# Substitutions in an antibody Fv against methylated-DNA–protein-cysteine methyltransferase

The target, a bacterial methylated-DNA–protein-cysteine methyltransferase: MACARQLKEYFDGTRRHFDLPLGPRGTEFQLRVWEALTQIPYGQTRSYRDIALAIGKPTAVRAVGAANGRNPLPIVVPCHRVIGSDGSLTGFAGGLEAKTRLLQLEGSLI

The starting Fv: VH: QVQLQESGPGLVKPSETLSLTCTVSGGSSSSSTYWYGWIRQPPGKGLEWIGSIFDGVSPNYNPSLKSRVTISVDTSKNQFSLKMNSMTAADTAVYYCARDEIDTDVSSLREPGEIELYWGQGTLVTVSS VL: QSALTQPPSVSGAPGQRVAISCTGSSANILNRNNVHWYQQLPRTAPKLLIYGNDKRPSGVPDRFSGSQSGTSASLVITGLQPEDEADYFCQSLDLSTFAPVFGTGTKVTVL

This is the structural model for those sequences.
């Protein structure tokens, strides 16, 4: 299957972006957040505020964090590439340990 | 210019806890995001990664050291630290701190020559009774 | 023991080419991973020389080049100069633990 193959290539370090048809279900706000996440390049990060600005909702930072944490397609929609210092925002559906490992894979030198 | 400086005791008794601090100066404390890491080098030997922490997420540690290592960050002081319990003579080494910037620029691409990895000068820690 | 093996030393005369191998002990260490190289001059911290197998940071001369194939990587220095005398370490990510691993190190001697 193309999704399973592309995920294996991602974890092997040979794939940096996904070429898959996506159709997640969510509110209009969630869909806008998840679409903005797909624009974050491999090995880069954005803040929750950056995403809020990108979707035209600069005051919705906490709601962006909540939407990021409810991402139904982790890794393929790269919610792990969004970070923040506010412990009240959830940040990643797979937990912080998994987020750390994904970020390490994507180009940490240390 | 960003500079990293290790500080802490140069001598630790066996079974005691090593505590080192790395202070970052000359850099921005802005919205950029960093890996903060510790690497050591026993005299005349190679490099060993101890662990690193990405601000806002869990740390990752060398599996052989994991049970006795803690790395933490205090961004308000531009500092990060290493704690290593139960020191033995085998832990005698030069300890380096290092910081790697994750590209958070709005640019869509990371340029190959724009690496922002900095190392401290290292501090010798001797474990001796 | 290190998961990445390098020769203990290599030597060459000024102007010559030297190559340093870096070999992974398992498929999880070096098989499809990005390999980085560090230069460590005497009594100094390591300096990043090559990242992502073959990319040079700003300020690193083009006589340094890297490559990776299978479970092995190589650093090549052409036009060897006296200031290239140093220790060189490869680094890769262990994909089973997500831990960076350094090679055993190679001393380059300029004759």
């Amino acid at each position: 299957m193309a999704c399973a193959r592309q995920l294996k290539e991602y974890f092997d370090g040979t794939r940096r972006h996904f070429d898959l048809p996506l159709g997640p279900r969510g509110t209009e706000f969630q869909l806008r957040v998840w679409e903005a996440l797909t624009q974050i390049p491999y090995g880069q990060t954005r803040s929750y505020r950056d995403i809020a600005l990108a979707i035209g909702k600069p005051t919705a930072v906490r709601a962006v964090g909540a939407a990021n944490g409810r991402n139904p397609l982790p890794i393929v929609v790269p919610c792990h590439r969004v970070i923040g210092s506010d412990g009240s925002l959830t940040g990643f559906a797979g937990g912080l340990e998994a987020k750390t490992r994904l970020l390490q894979l994507e180009g940490s030198l240390i | 210019q960003v500079q990293l400086q290790e500080s802490g005791p140069g001598l630790v008794k066996p079974s005691e806890t090593l505590s080192l601090t790395c202070t970052v100066s000359g850099g921005s404390s802005s919205s950029s995001t960093y890996w903060y890491g510790w690497i050591r080098q026993p005299p005349g030997k190679g490099l060993e990664w101890i662990g690193s922490i990405f601000d806002g997420v869990s740390p990752n540690y060398n599996p052989s050291l994991k049970s006795r290592v803690t790395i933490s960050v205090d961004t308000s002081k531009n500092q990060f630290s290493l704690k290593m319990n139960s020191m033995t003579a085998a832990d005698t080494a030069v300890y380096y701190c290092a910081r790697d910037e994750i590209d958070t620029d709005v640019s869509s691409l990371r340029e190959p020559g724009e690496i922002e990895l900095y190392w401290g000068q290292g501090t010798l820690v001797t474990v001796s009774s | 023991q290190s998961a990445l093996t390098q020769p203990p030393s290599v030597s060459g005369a000024p102007g010559q080419r030297v190559a340093i191998s870096c070999t992974g002990s398992s498929a999880n260490i070096l098989n499809r991973n990005n390999v980085h190289w560090y230069q460590q001059l005497p009594r100094t911290a390591p300096k990043l020389l090559i990242y992502g197998n073959d990319k040079r940071p700003s300020g690193v001369p083009d006589r340094f080049s890297g490559s990776q194939s299978g479970t092995s990587a190589s650093l090549v220095i052409t036009g060897l100069q006296p200031e290239d005398e140093a220790d060189y370490f490869c680094q890769s990510l262990d994909l089973s633990t997500f831990a960076p691993v350094f090679g055993t190190g190679t001393k380059v001697t300029v004759l």

Heavy- and light-chain residues carry the prefixes H: and L:, and target residues have none. Numbering runs sequentially along each chain. Every structure and every change in binding here comes from prediction, with nothing measured.

The site centres on the target's C-terminal tail, S108 to I110. H:W49, H:S52, H:D100 and L:Q91 hydrogen-bond to its backbone, while hydrophobic side chains gather around L109 and I110. Alongside, H:W35, CDR-H2 and CDR-L3 cover the helix from T100 to L105, and CDR-H3 reaches the loop at Q44 and T45. Each mutant is made from the current lead, initially the starting Fv.

## 1. H:T33→F + H:R99→F

H:T33 in CDR-H1 rests on I83, and H:R99 at the base of CDR-H3 grazes I110. I'd call the pair a loser for predicted binding. The mutant has no reliable pose, so contacts cannot explain it. The rings may be too bulky, but either substitution could be responsible.

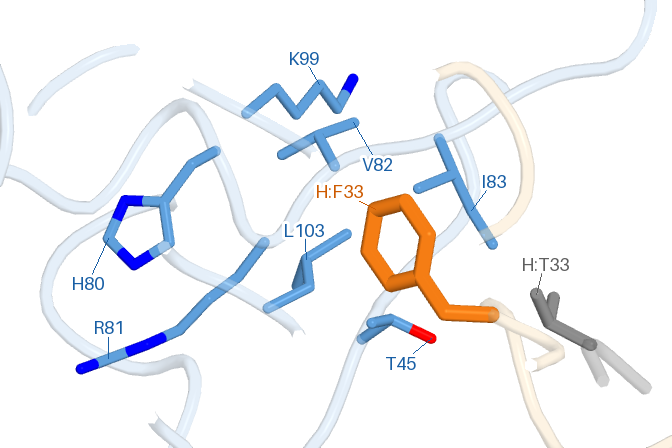
H:T33→F laid onto the earlier design's pose near T45, V82, I83 and L103, with the old side chain gray, the new one orange and target residues blue. Throughout, dashed lines are the polar contacts of just the one model drawn; only those that persist from model to model count as bonds in the text.

## 2. H:W35→Y

H:W35 in CDR-H1 bridges helix and tail, touching T100, L103, Q104, S108 and I110. Benchmarked against the current lead, the tyrosine mutant ranks lower for predicted binding. Its placement is uncertain, but I suspect the smaller ring cannot span what the indole covers.

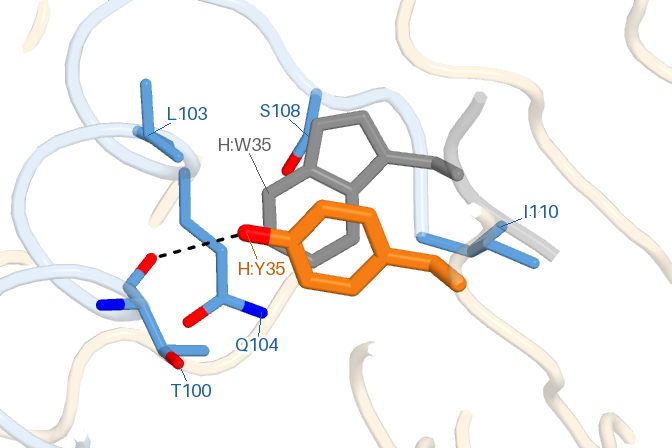
H:W35→Y with T100, L103, Q104, S108 and I110.

## 3. H:D100→E

H:D100 in CDR-H3 lies against L109 and I110 and hydrogen-bonds to the L109 backbone. The predicted outcome is a more stable complex, and this mutant becomes the current lead.

Glutamate keeps those contacts, touches S108 and also bonds to the I110 backbone. The extra methylene probably brings the carboxylate within better reach of the tail's amides. Elsewhere, H:I102 and H:T104 meet I83 and L:R32 gains a backbone hydrogen bond with G13, while H:W35 leaves L103, H:F54 leaves I83 and H:N60 loses its bond to Q104.

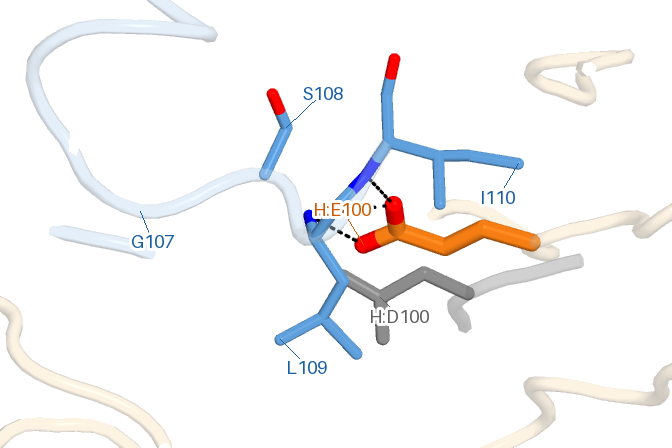
H:D100→E with G107, S108, L109 and I110.

## 4. H:S52→F

H:S52 in CDR-H2 hydrogen-bonds to the backbone of I110. I'd call phenylalanine a heavy loser for predicted binding. No dependable pose emerges. The substitution removes the hydroxyl and probably puts a ring where the end of the target chain needs to sit.

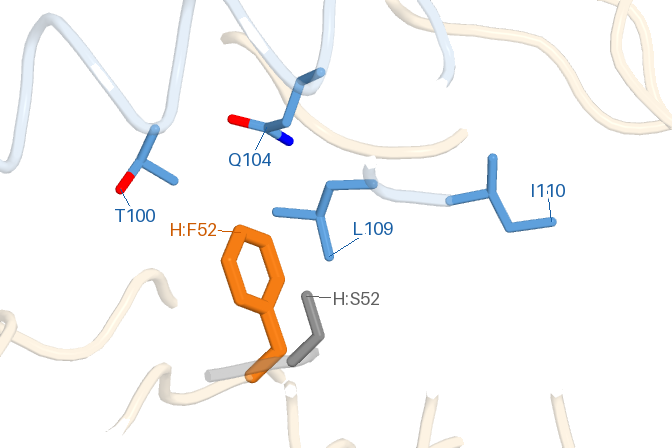
H:S52→F with T100, Q104, L109 and I110.

## 5. H:E100→L

H:E100 contacts S108 through I110 and bonds to the backbone of L109 and I110. Against the current lead, the leucine mutant ranks far lower for predicted binding. It cannot be placed with confidence. Leucine's side chain makes no hydrogen bonds, so I infer that this position needs an acceptor despite its greasy neighbours.

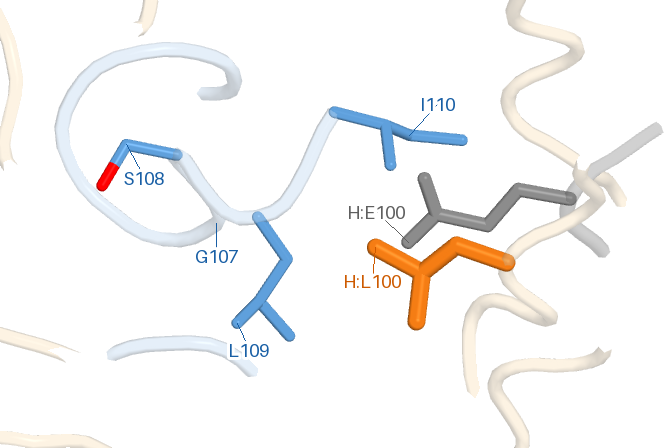
H:E100→L with target residues G107 to I110.

## 6. H:T33→V + H:E100→L

In the current lead, H:T33 only brushes I83 and G84, while H:E100 holds the tail's backbone. The computed outcome is a greatly destabilized complex, again without a trustworthy pose. Leucine alone gives a similarly large loss, so all we learn about valine is that it does not rescue it.

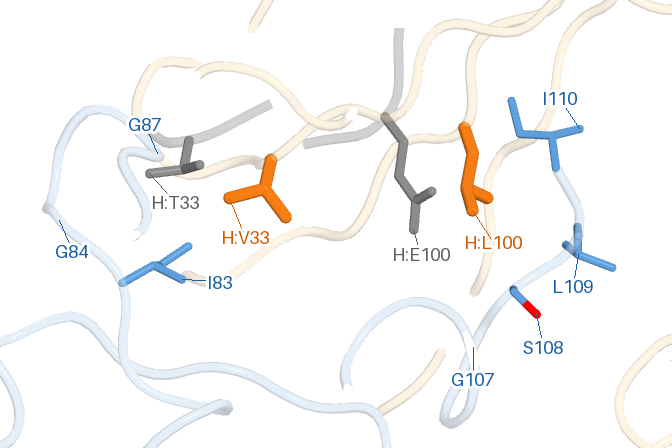
H:T33→V + H:E100→L with I83, G84, G87 and G107 to I110.

## 7. H:T33→V + L:N31→D

H:T33 sits at the edge of I83 and G84, and L:N31 in CDR-L1 hydrogen-bonds to the L105 backbone. On the prediction, I'd call this pair a loser for binding.

Valine settles against I83 and G87, but the aspartate makes no lasting contact. The light chain also loses the contacts of L:R32 with G13, L:N33 with Y42 and L:L95 with D12. Aspartate cannot donate to a backbone carbonyl as asparagine can, which may loosen this side of the interface, though neither substitution is tested alone.

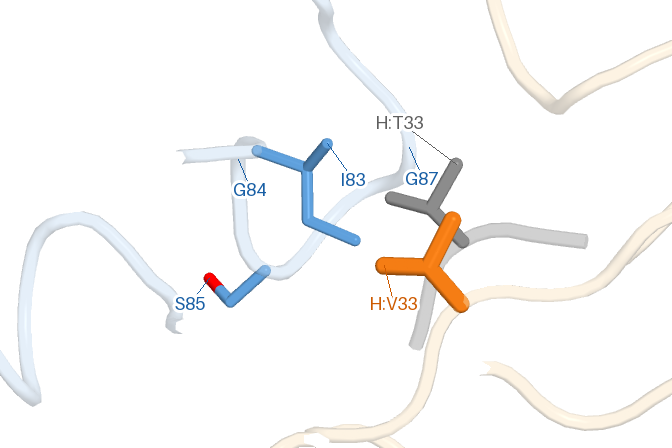
H:T33→V with I83, G84, S85 and G87.

## 8. H:W35→L + H:S108→Q

H:W35 covers T100, Q104, S108 and I110, whereas H:S108 in CDR-H3 has no persistent partner in the current lead. Benchmarked against that lead, the mutant ranks far lower for computed binding. There is no reliable pose to inspect. Losing the indole is my first suspect, given the tyrosine result, but the glutamine may contribute.

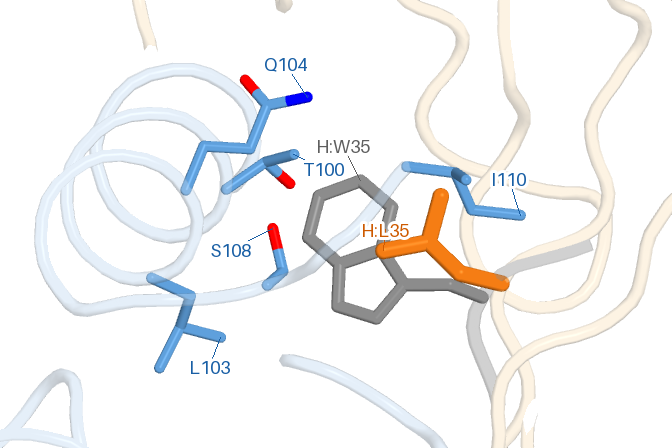
H:W35→L with T100, L103, Q104, S108 and I110.

## 9. H:S32→R + H:W35→H

H:S32 in CDR-H1 just reaches S85, and H:W35 lies across helix and tail. The predicted outcome is a less stable complex.

Arginine merely skims D86 and G87. Histidine hydrogen-bonds to S108 and stays on I110 but gives up T100 and Q104. H:V57 picks up T100 and H:E100 bonds to S108, while H:I102 loses I83 and L:R32 loses G13. The new polar contacts seem a poor exchange for the indole's broad surface, although the arginine's share is unknown.

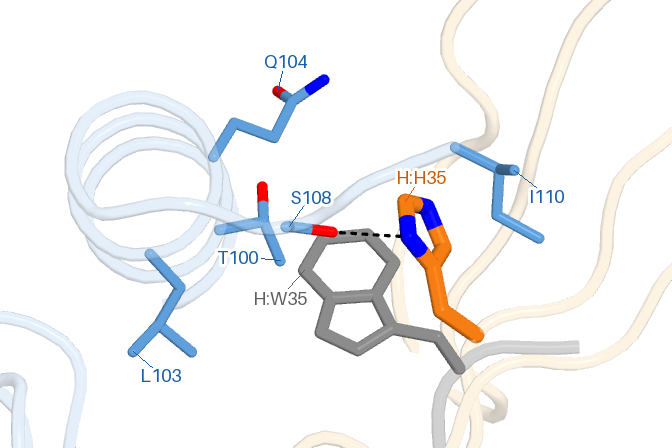
H:W35→H with T100, L103, Q104, S108 and I110.

## 10. L:H36→M + L:F98→Y

L:H36 in CDR-L1 touches L109. L:F98 in CDR-L3 leans on R101 and Q104, and its backbone bonds to Q104. I'd call this combination a big loser for predicted binding. With no convincing pose, I cannot tell whether methionine supports L109 less well, the added hydroxyl fits badly against the helix, or both.

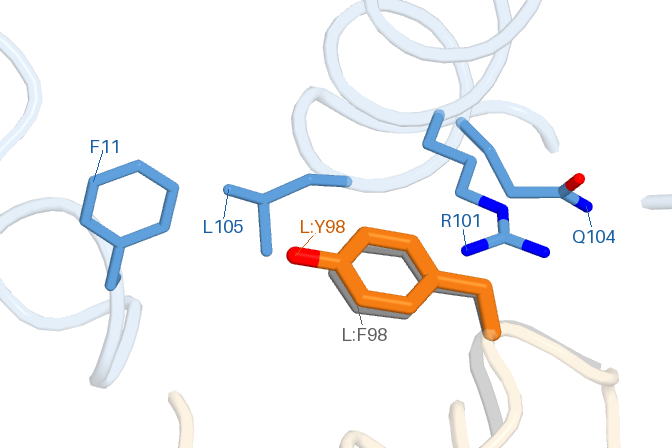
L:F98→Y with F11, R101, Q104 and L105.

## 11. H:Y36→F + H:D103→R

H:Y36 in CDR-H1 has a glancing contact with I110, and H:D103 in CDR-H3 bonds through its backbone to T45. Set against the current lead, this mutant ranks higher for predicted binding, and both substitutions are carried forward.

Neither new side chain does much directly: phenylalanine still grazes I110, and arginine brushes T45 and R46. Farther along CDR-H3, however, H:L109 now meets A36 and Q39 and makes a backbone hydrogen bond to R46, while L:N33 loses its packing against Y42. The gain may come from CDR-H3 resettling, and I cannot assign it to either substitution.

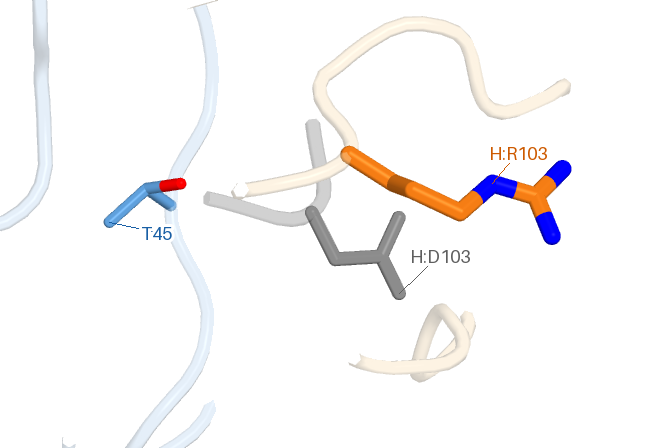
H:D103→R with T45.

## 12. H:P112→E

H:P112 in CDR-H3 makes only marginal contact with Q44 and R46. The modelled outcome is a more stable complex, making this the current lead.

Glutamate lies against P41 and Q44. In addition, H:F54 gains T100, H:S58 gains L96, and the H:D105 backbone bonds to D50. No salt bridge appears, so the benefit probably comes from the side chain's reach, perhaps helped by releasing proline's constraint on the loop.

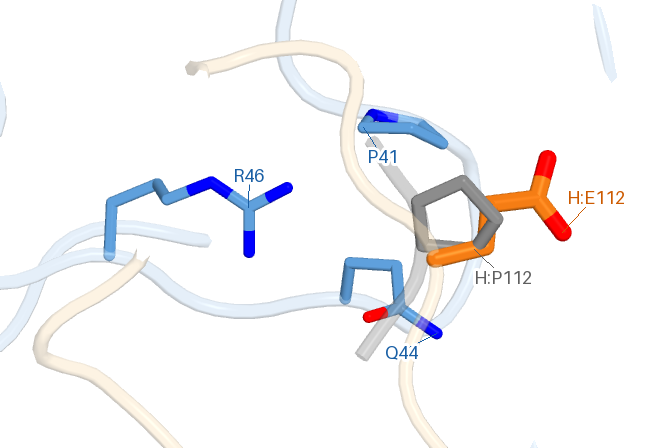
H:P112→E with P41, Q44 and R46.

## 13. H:G113→H

H:G113 in CDR-H3 hydrogen-bonds through its backbone to Q44. I'd call histidine about neutral for predicted binding, and the current lead keeps glycine. The bond survives, and H:V106 gains a contact with D50. A main-chain interaction plausibly cares little about the side chain, provided there is room.

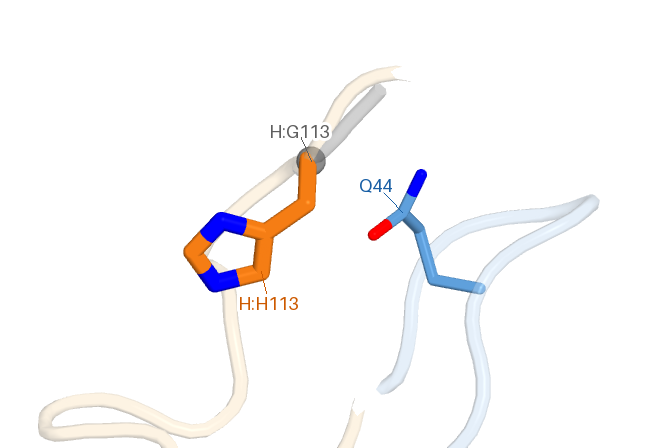
H:G113→H with Q44.

## 14. H:E112→T

H:E112 rests against P41 and Q44. Benchmarked against the current lead, the threonine mutant ranks far lower for predicted binding.

Threonine finds no steady partner, H:T104 leaves R46, and H:D105 loses its backbone bond to D50. The unfavourable closeness of those two aspartates goes too, evidently without compensating. A short, β-branched residue probably cannot reach the target and may distort the loop, so simply removing proline seems insufficient.

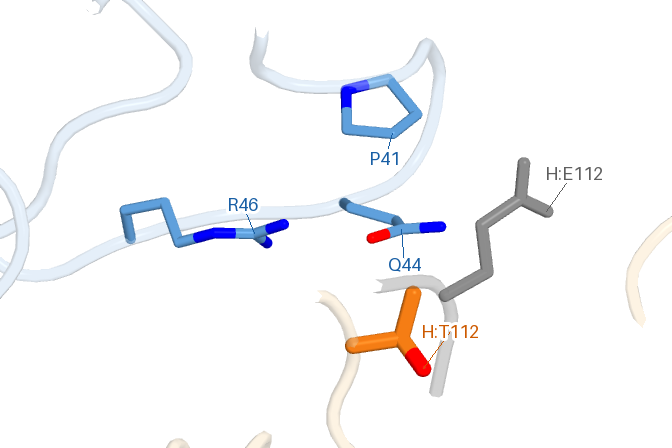
H:E112→T with P41, Q44 and R46.

## The final design and what the target wants

The best design is mutant 12, carrying H:Y36→F + H:D100→E + H:D103→R + H:P112→E. It is predicted to bind far better than the starting Fv, with a confidently modelled interface.

Its sequence: VH: QVQLQESGPGLVKPSETLSLTCTVSGGSSSSSTYWFGWIRQPPGKGLEWIGSIFDGVSPNYNPSLKSRVTISVDTSKNQFSLKMNSMTAADTAVYYCAREEIRTDVSSLREEGEIELYWGQGTLVTVSS VL: QSALTQPPSVSGAPGQRVAISCTGSSANILNRNNVHWYQQLPRTAPKLLIYGNDKRPSGVPDRFSGSQSGTSASLVITGLQPEDEADYFCQSLDLSTFAPVFGTGTKVTVL

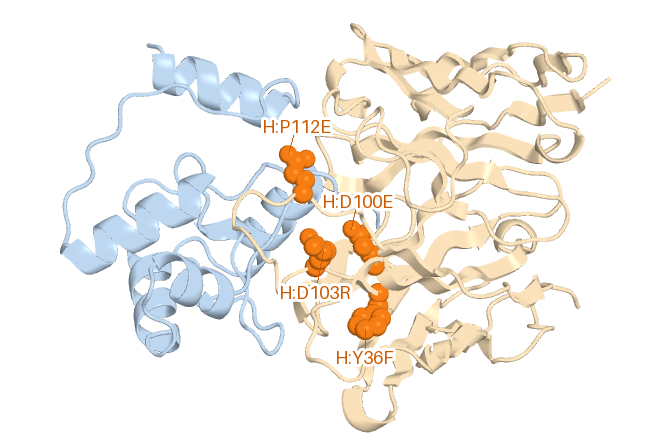
The whole final complex, with the target pale blue, the binder pale orange and side chains that differ from the start as orange spheres.

The predictions favor a binder that holds the target's tail by both backbone and side chains. That means glutamate at H:100 in preference to aspartate or leucine, and a small polar serine at H:52. H:W49 and L:Q91 add hydrogen bonds, while H:I115, H:L117, L:H36 and L:P100 surround L109 and I110. Tryptophan is favored at H:35, where it spans the tail and the preceding helix.

They also favor CDR-H3 spread over the target from A36 to A54, with H:L109 packed against it and glutamate at H:112 reaching P41 and Q44. H:F36 and H:R103 are supported only as a pair, and H:113 accepts either glycine or histidine. I would keep L:N31, L:H36 and L:F98, though that evidence comes from double mutants. The changes the predictions argue against are bulk at H:52, a hydrophobic residue at H:100, smaller side chains at H:35 and a short, branched one at H:112.